# Fitting a nanobody to ribosomal protein bL17

A phenylalanine on a helix of bL17, a protein of the bacterial large ribosomal subunit, offers a binder an aromatic ring amid largely polar neighbors. The starting nanobody gathers around that ring. All structures and binding effects here are computed predictions, not measurements.

Target sequence: MRHKHGYRKLNRTSSHRKALLKNLAIAIINEERIETTLPKAKTLRSYVEKLVTKARVGDFNAHRAIFQYLQDKEATKKLLNEIAPKFVGVNGGYTRVIKTRLRRGDASQMAFIEFVK

Starting nanobody: QVQLQESGGGLVQAGGSLRLSCAASGTLSEFAIVGWYRQAPGKERELVAGIFIGDIEFYADSVKSRFTISRDNAKNTVYLQMNSLKPEDTAVYYCAALRPGGSGRIYWGQGTQVTVSS

Predicted complex (target, then binder):
């Protein structure tokens, strides 16, 4: 009984975290600038920059991996054809995180994450 | 095993055109990604054009507007139309394909030589 509940909770938590990061990654690809909490922006920065690096490499496996992760045709297309080409010759530093405000209610530190180009 | 066979390479003068074909022995629509790489003497193999998941077309910057990729699933064939050819397009051109899952092994053709004289 307890181990079944533990496995369910772990699986649900992992799936929820993956869905959240995917949705944030799609959002920043589409909008090129989004606001979220500072911890989420830092986590998202690392993740999005890995996607840009894969898109710059441009081999078939990198493209398959990007689509398998994003599961979104328009975001994948924009990353490959519009965003990644802007960073030819650049190794890292594709995004920046800028602290903004404290959110009312819980005083969470908010931040923008955006592509530098 | 899937086999890929290129044809249509050759010698052409600068400004000319060639159409490459790649015939697949299996069902081409089973591949998630199909396309063309090229390798010039002394250089790394590079992706030239591809049809990716969701029918997203990709072109290297060096060939944009000059090359057009297409596929005909009924004929199990991928095409590369190459217009306004330049001497720097001289290379061996390889057809390539990747399955949607599995090991990530890329299936390669034998290659076809394209030579563009000035």
């Amino acid at each position: 009984m307890r181990h079944k509940h533990g496995y369910r909770k772990l699986n649900r938590t992992s799936s929820h975290r993956k869905a959240l990061l995917k949705n944030l990654a799609i959002a920043i690809i589409n909008e090129e600038r989004i606001e979220t909490t500072l911890p989420k922006a830092k986590t998202l920065r690392s993740y999005v920059e890995k996607l840009v690096t894969k898109a710059r490499v441009g081999d078939f496996n990198a493209h398959r991996a990007i689509f398998q992760y994003l599961q979104d045709k328009e975001a994948t297309k924009k990353l490959l054809n519009e965003i990644a080409p802007k960073f030819v010759g650049v190794n890292g530093g594709y995004t920046r995180v800028i602290k903004t405000r404290l959110r009312r209610g819980d005083a969470s530190q908010m931040a923008f994450i955006e592509f530098v180009k | 095993q899937v086999q890929l066979q290129e044809s249509g390479g050759g010698l052409v003068q600068a400004g000319g055109s060639l159409r490459l074909s790649c015939a697949a022995s299996g069902t081409l629509s089973e591949f998630a990604i199909v396309g063309w790489y090229r390798q010039a003497p002394g250089k790394e193999r590079e992706l030239v054009a591809g049809i990716f998941i969701g029918d997203i077309e990709f072109y290297a910057d060096s060939v944009k507007s000059r090359f057009t990729i297409s596929r005909d699933n009924a004929k199990n064939t991928v095409y590369l139309q190459m217009n306004s050819l330049k001497p720097e397009d001289t290379a061996v051109y390889y057809c390539a394909a990747l399955r949607p899952g599995g090991s990530g092994r890329i299936y390669w053709g034998q290659g076809t030589q394209v030579t563009v004289s000035s």

Residues are numbered sequentially along each chain, without an antibody numbering scheme. The ring belongs to target Phe60, which is followed on its helix by Asn61, His63, Arg64 and Phe67. Another target helix presents Lys73, Thr76, Lys77, Leu80 and Asn81. Every mutation is made in the nanobody and compared with the current lead, initially the starting design.

## Trial 1: Ala97Asp + Leu98Glu

Problem: In CDR3, Ala97 grazes target Phe60, while Leu98 packs against target Phe60, Asn61 and Arg64. What happens when both become acidic?

Solution: The pair is strongly disfavored by the calculation, and no reliable pose emerges. Burying carboxylates beside the ring probably costs more than the nearby arginine can repay.

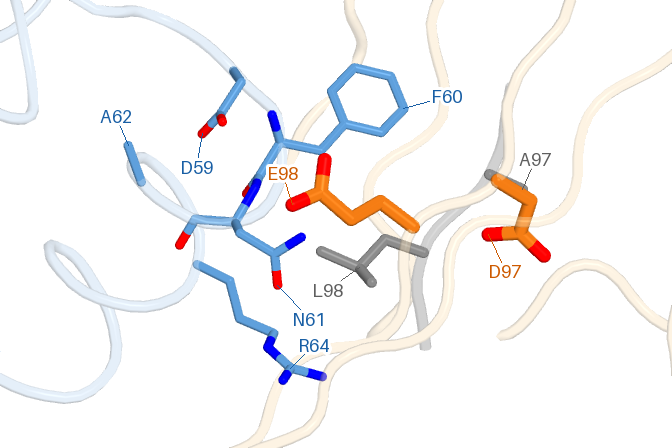
Ala97Asp + Leu98Glu, overlaid on the earlier pose near target Phe60, Asn61 and Arg64, with old side chains gray, new ones orange and target residues blue. Each close-up shows one of several predicted models, with close polar atoms joined by dashes; the text follows the consensus of the predictions, so the two can differ.

## Trial 2: Ile56Thr + Gly104Lys

Problem: CDR2's Ile56 rests on target Thr76 and Lys77, and the backbone of CDR3's Gly104 hydrogen-bonds to target Asn61. How do threonine and lysine compare?

Solution: The calculation heavily disfavors them, leaving the placement uncertain. Lost nonpolar surface or added positive charge near a basic site could be responsible.

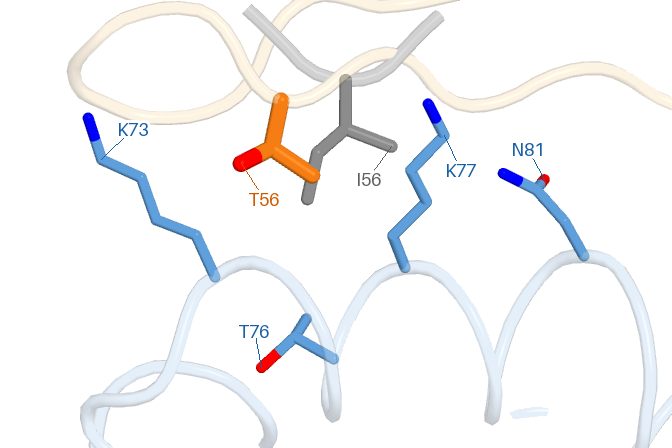
Ile56Thr beside target Lys73, Thr76 and Lys77.

## Trial 3: Ile53Val + Gly104Ala

Problem: Ile53 in CDR2 packs against target Arg64 and Phe67, while Gly104 bonds to target Asn61. What follows from removing a carbon at one and adding a carbon at the other?

Solution: Small as they are, these mutations are sharply disfavored by the calculation and yield no dependable pose. Position 104 may need glycine's backbone freedom, though thinner packing at 53 could also matter.

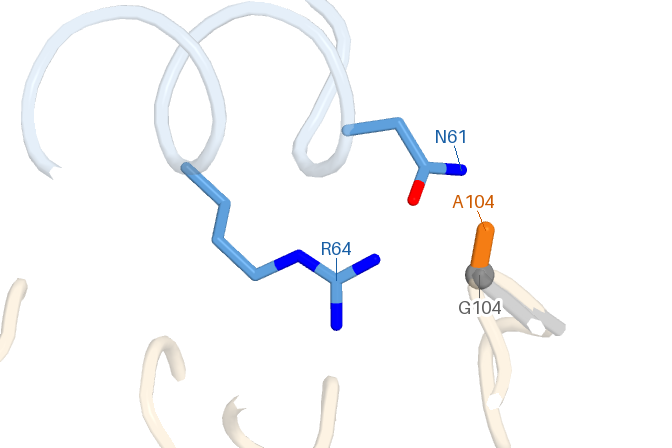
Gly104Ala near target Asn61 and Arg64.

## Trial 4: Ala97Asp + Gly104Tyr

Problem: Ala97 lies at the edge of target Phe60, and Gly104 meets target Asn61. How does an acid paired with an aromatic ring fare?

Solution: This variant is strongly disfavored by the calculation, with no convincing docking. Each variant replacing Gly104 fares badly, but a second mutation always clouds the cause.

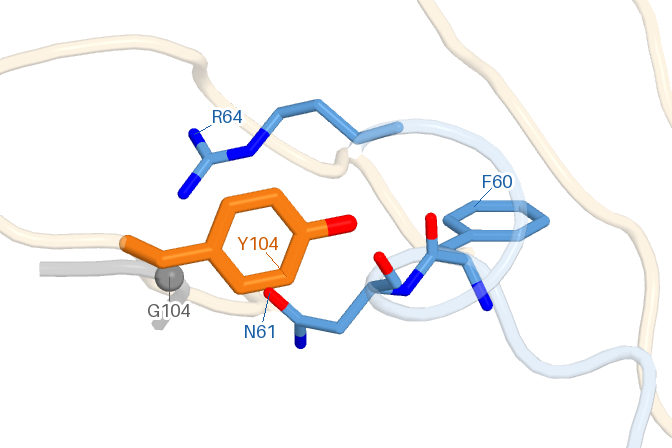
Gly104Tyr, overlaid on the earlier pose near target Phe60, Asn61 and Arg64.

## Trial 5: Phe52Tyr

Problem: Phe52 in CDR2 packs against target Phe60, His63 and Leu80. What does an added hydroxyl do?

Solution: The calculation disfavors it. Tyr52 lies against target Arg64 and Phe67 instead, Ile53 loses those same partners, and Ile56 leaves target Thr76. The original spot may suit a polar tip poorly, prompting the loop to repack.

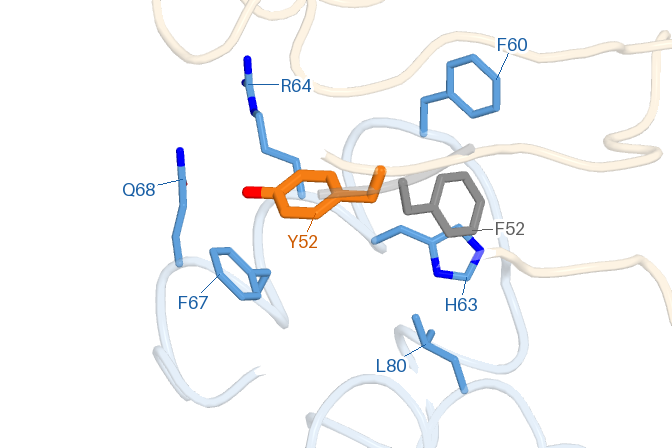
Phe52Tyr among target Phe60, His63, Arg64, Phe67 and Leu80.

## Trial 6: Gly35Val + Glu57Gly

Problem: CDR1's Gly35 brushes target Phe60, and CDR2's Glu57 brushes target Asn81. What comes of adding one side chain and deleting another?

Solution: The exchange is heavily disfavored by the calculation, and the pose is unresolved. Such faint contacts explain little, although valine might crowd the target's ring.

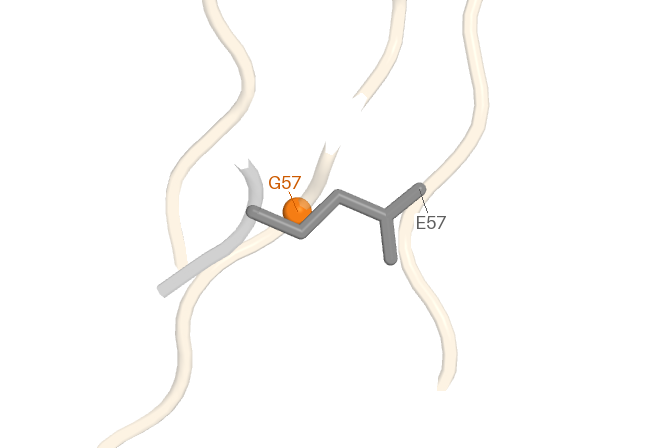
Glu57Gly, overlaid on the earlier pose, with no target residue near enough to draw.

## Trial 7: Ile33Val + Gly102Glu

Problem: Ile33 in CDR1 spans target Phe60, His63 and Arg64, and the backbone of CDR3's Gly102 bonds to that arginine. How do valine and glutamate serve here?

Solution: The calculation strongly disfavors the combination and finds no trustworthy pose. Valine may leave a gap, or glutamate may distort the loop despite its complementary charge.

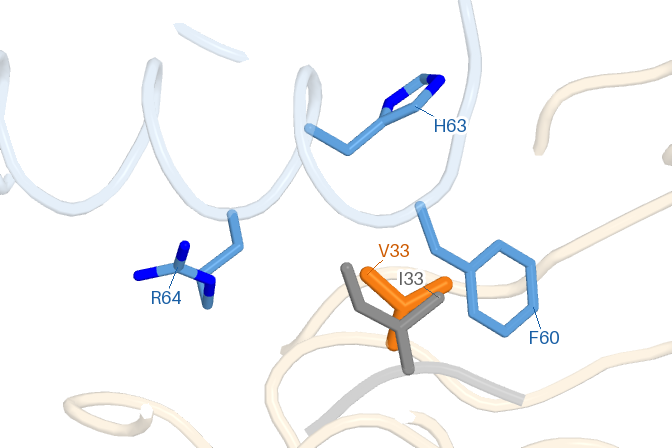
Ile33Val beside target Phe60, His63 and Arg64.

## Trial 8: Ala96Leu + Ala97Val

Problem: In CDR3, Ala96 packs against target Phe60 and Ala97 just reaches it. What does more hydrophobic bulk do?

Solution: It is sharply disfavored by the calculation, with no settled complex. The space around the ring may already be full.

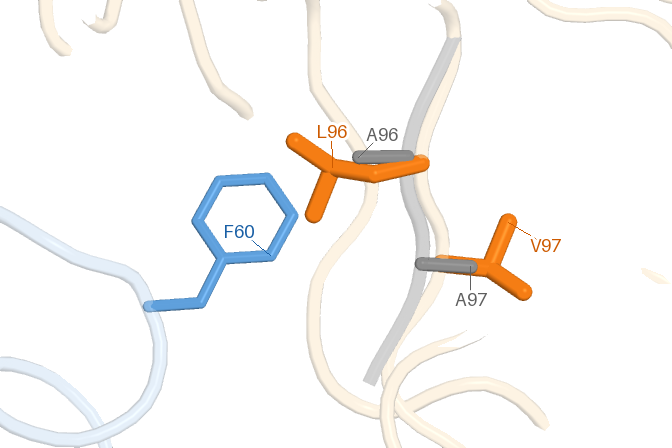
Ala96Leu + Ala97Val, overlaid on the earlier pose beside target Phe60.

## Trial 9: Phe52Trp + Gly101Ser

Problem: Phe52 touches target Phe60, His63 and Leu80, while CDR3's Gly101 bonds through its backbone to target Arg64. What changes with tryptophan and serine?

Solution: The pair is neither favored nor disfavored by the calculation, so the current lead stays. Trp52 shifts to target Phe67 and Lys73, and Ser101 keeps the backbone bond. Nanobody Phe58 gains target Phe60, but Ile33 and Ile53 lose target Arg64, and Ile53 also loses Phe67. Gains and losses plausibly cancel.

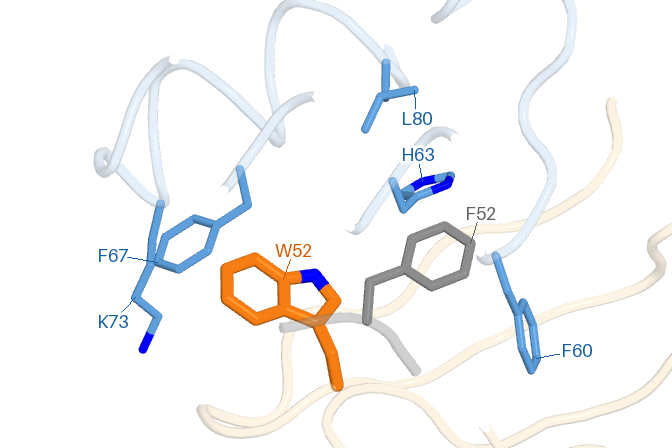
Phe52Trp among target Phe60, His63, Phe67, Lys73 and Leu80.

## Trial 10: Gly54Thr + Arg99Pro

Problem: CDR2's Gly54 skims target Lys73, and the backbone of CDR3's Arg99 bonds to target Arg64. How do threonine and proline fit?

Solution: The calculation heavily disfavors them, and the docking is unreliable. Proline's restricted backbone could misalign the loop, though threonine's share is unknown.

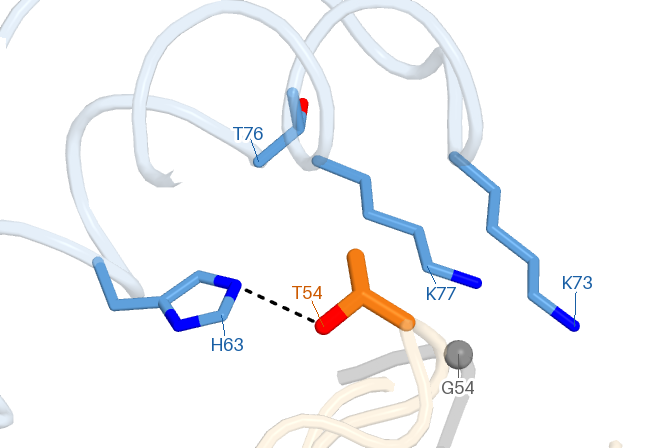
Gly54Thr near target His63, Lys73, Thr76 and Lys77.

## Trial 11: Gly102Arg + Ile106Ala

Problem: Gly102 bonds to target Arg64, while Ile106, also in CDR3, lightly touches target Phe60 and Asn61. What if the first grows and the second shrinks?

Solution: The result is strongly disfavored by the calculation and lacks a credible pose. Both charges now fare badly at 102, suggesting a need for glycine, although neither is tested alone.

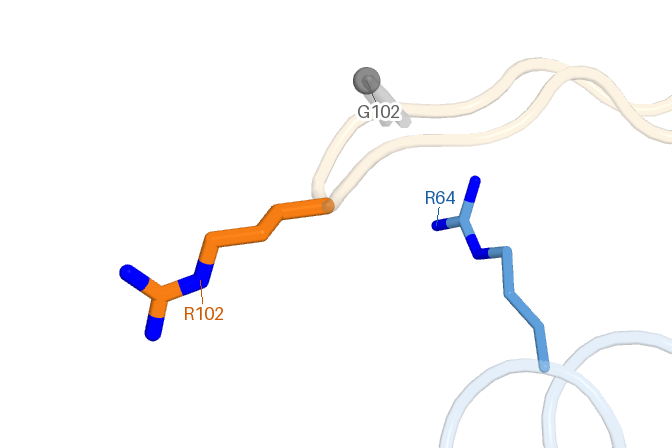
Gly102Arg, overlaid on the earlier pose beside target Arg64.

## Trial 12: Ile56Leu

Problem: Ile56 packs against target Thr76 and Lys77. What is the effect of moving its branch one carbon outward?

Solution: This lone mutation is sharply disfavored by the calculation, leaving no firm pose. The contacts do not explain so large an effect, but hydrophobicity alone is apparently insufficient here.

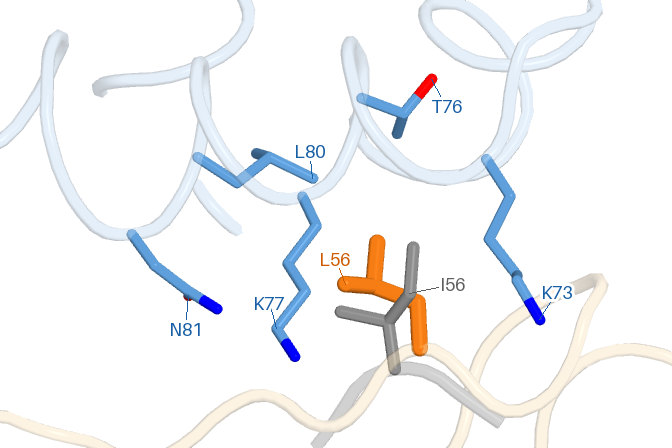
Ile56Leu near target Lys73, Thr76, Lys77 and Leu80.

## Trial 13: Ile33Tyr + Arg99Ser

Problem: Ile33 covers target Phe60, His63 and Arg64, and Arg99 makes its backbone bond to target Arg64. How do tyrosine and serine compare?

Solution: The calculation strongly disfavors the pair and cannot place it with confidence. Smaller and larger residues at 33 both accompany steep declines, hinting at a snug fit, though their partner mutations may contribute.

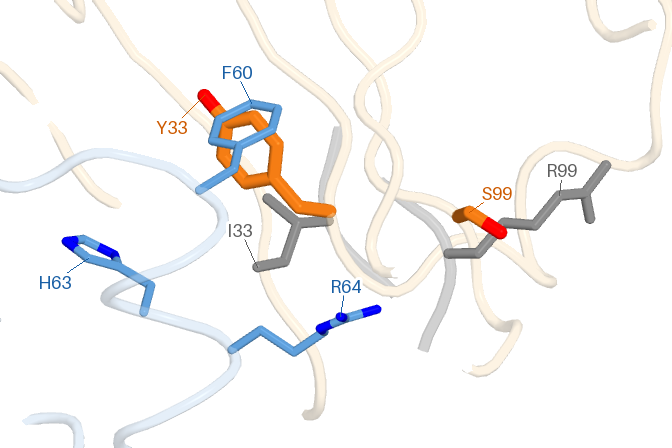
Ile33Tyr + Arg99Ser, overlaid on the earlier pose near target Phe60, His63 and Arg64.

## Trial 14: Ala32Asp + Ile56Phe

Problem: CDR1's Ala32 has no steady target contact, and Ile56 rests on target Thr76 and Lys77. What do an acid and a ring bring?

Solution: They are favored by the calculation, and this variant becomes the current lead. Asp32 forms a salt bridge with target Arg64, while Phe56 extends its position's packing to target Lys73. Phe52 trades target Phe60 for Arg64 and Phe67, which Ile53 releases, and nanobody Phe58 reaches target Phe60. Charge pairing and broader packing could both help; neither is isolated.

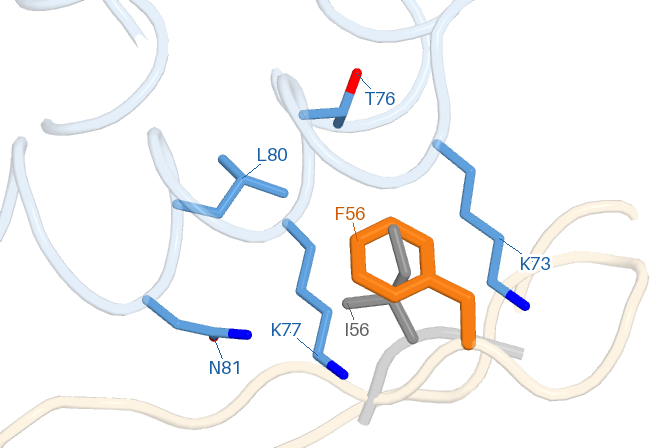
Ile56Phe beside target Lys73, Thr76 and Lys77.

## Trial 15: Gly54Val + Asp55Gly

Problem: In the current lead, neither Gly54 nor Asp55 in CDR2 steadily touches the target. What happens with valine at 54 and glycine at 55?

Solution: The calculation favors this pair, and both mutations carry forward. Val54 packs against target Phe67 and bonds through its backbone to target Lys73. Gly55 makes no lasting contact, but its flexibility may let the turn accommodate valine.

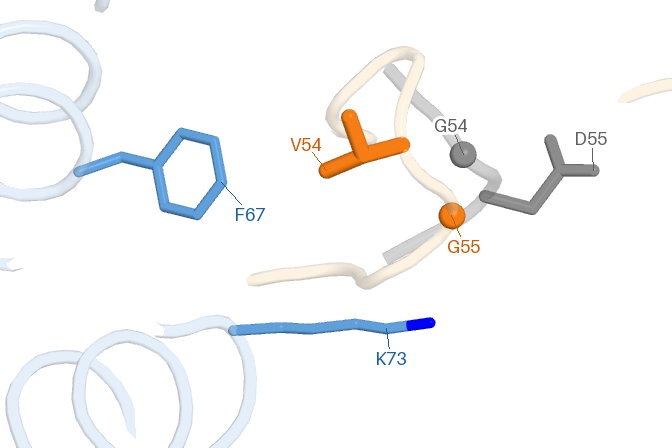
Gly54Val + Asp55Gly near target Phe67 and Lys73.

## Trial 16: Phe56Val

Problem: Phe56 now touches target Phe67, Lys73, Thr76 and Lys77. How does a smaller, branched side chain compare?

Solution: Valine is favored by the calculation and joins the current lead. It keeps target Lys73 and Lys77, while nanobody Phe52 gains target Thr76 and Leu80. Shrinking one residue may let another settle in. Size alone cannot explain the earlier leucine and threonine variants, so shape, polarity and the surrounding loop probably matter too.

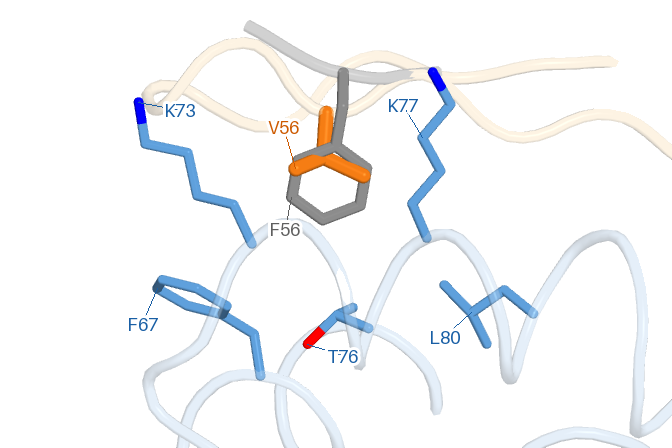
Phe56Val near target Phe67, Lys73, Thr76, Lys77 and Leu80.

## Trial 17: Val54Asp + Gly101Glu

Problem: Val54 packs against target Phe67 and Lys73, with a backbone bond to the lysine, and Gly101's backbone bonds to target Arg64. What do acids do beside these basic residues?

Solution: The calculation disfavors them, and the current lead stands. Asp54 keeps the packing but loses the hydrogen bond, and Glu101 only grazes target Arg64. Neither forms a salt bridge, so the backbone bonds appear to be lost without compensation.

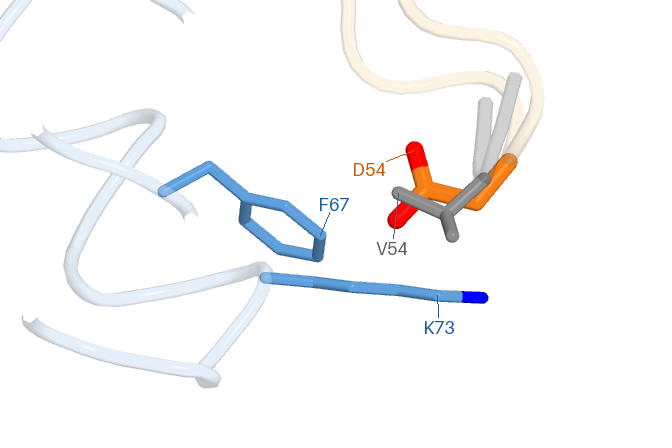
Val54Asp beside target Phe67 and Lys73.

## What this target wants from a binder

The best design comes from trial 16 and differs from the start by Ala32Asp + Gly54Val + Asp55Gly + Ile56Val. It is strongly favored over the start by the calculation, and its interface is predicted with confidence.

Final nanobody: QVQLQESGGGLVQAGGSLRLSCAASGTLSEFDIVGWYRQAPGKERELVAGIFIVGVEFYADSVKSRFTISRDNAKNTVYLQMNSLKPEDTAVYYCAALRPGGSGRIYWGQGTQVTVSS

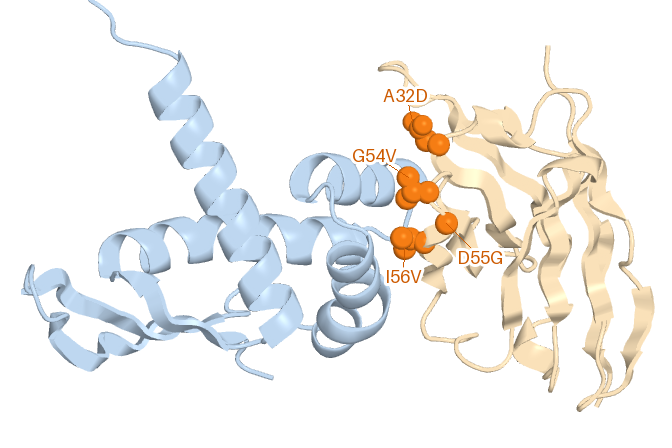
The final complex, with the target pale blue, the nanobody pale orange and side chains that differ from the start as orange spheres.

The predictions favor a close, largely nonpolar enclosure for target Phe60, built from nanobody Ile33, Tyr37, Leu47, Phe58, Ala96 and Leu98. Tyr37 also hydrogen-bonds to that residue's backbone. Variants adding charge or bulk at positions 96 to 98 fare poorly.

For target Arg64, they favor the salt bridge from nanobody Asp32 together with backbone bonds from Arg99 and Gly101, while Gly104 holds target Asn61. The glycines at 102 and 104 are best kept, although the evidence comes from paired mutations.

In CDR2, they favor phenylalanine at 52, reaching from target His63 and Phe67 to Leu80, and compact valines at 54 and 56 against target Phe67 and the hydrocarbon stems of Lys73 and Lys77, with glycine between them. Nanobody Glu57, Tyr59 and Lys64 add hydrogen bonds to target Asn81. In the settings tried, the predictions argue against tyrosine at 52, leucine at 56, and acids that sit near a positive charge without pairing with it.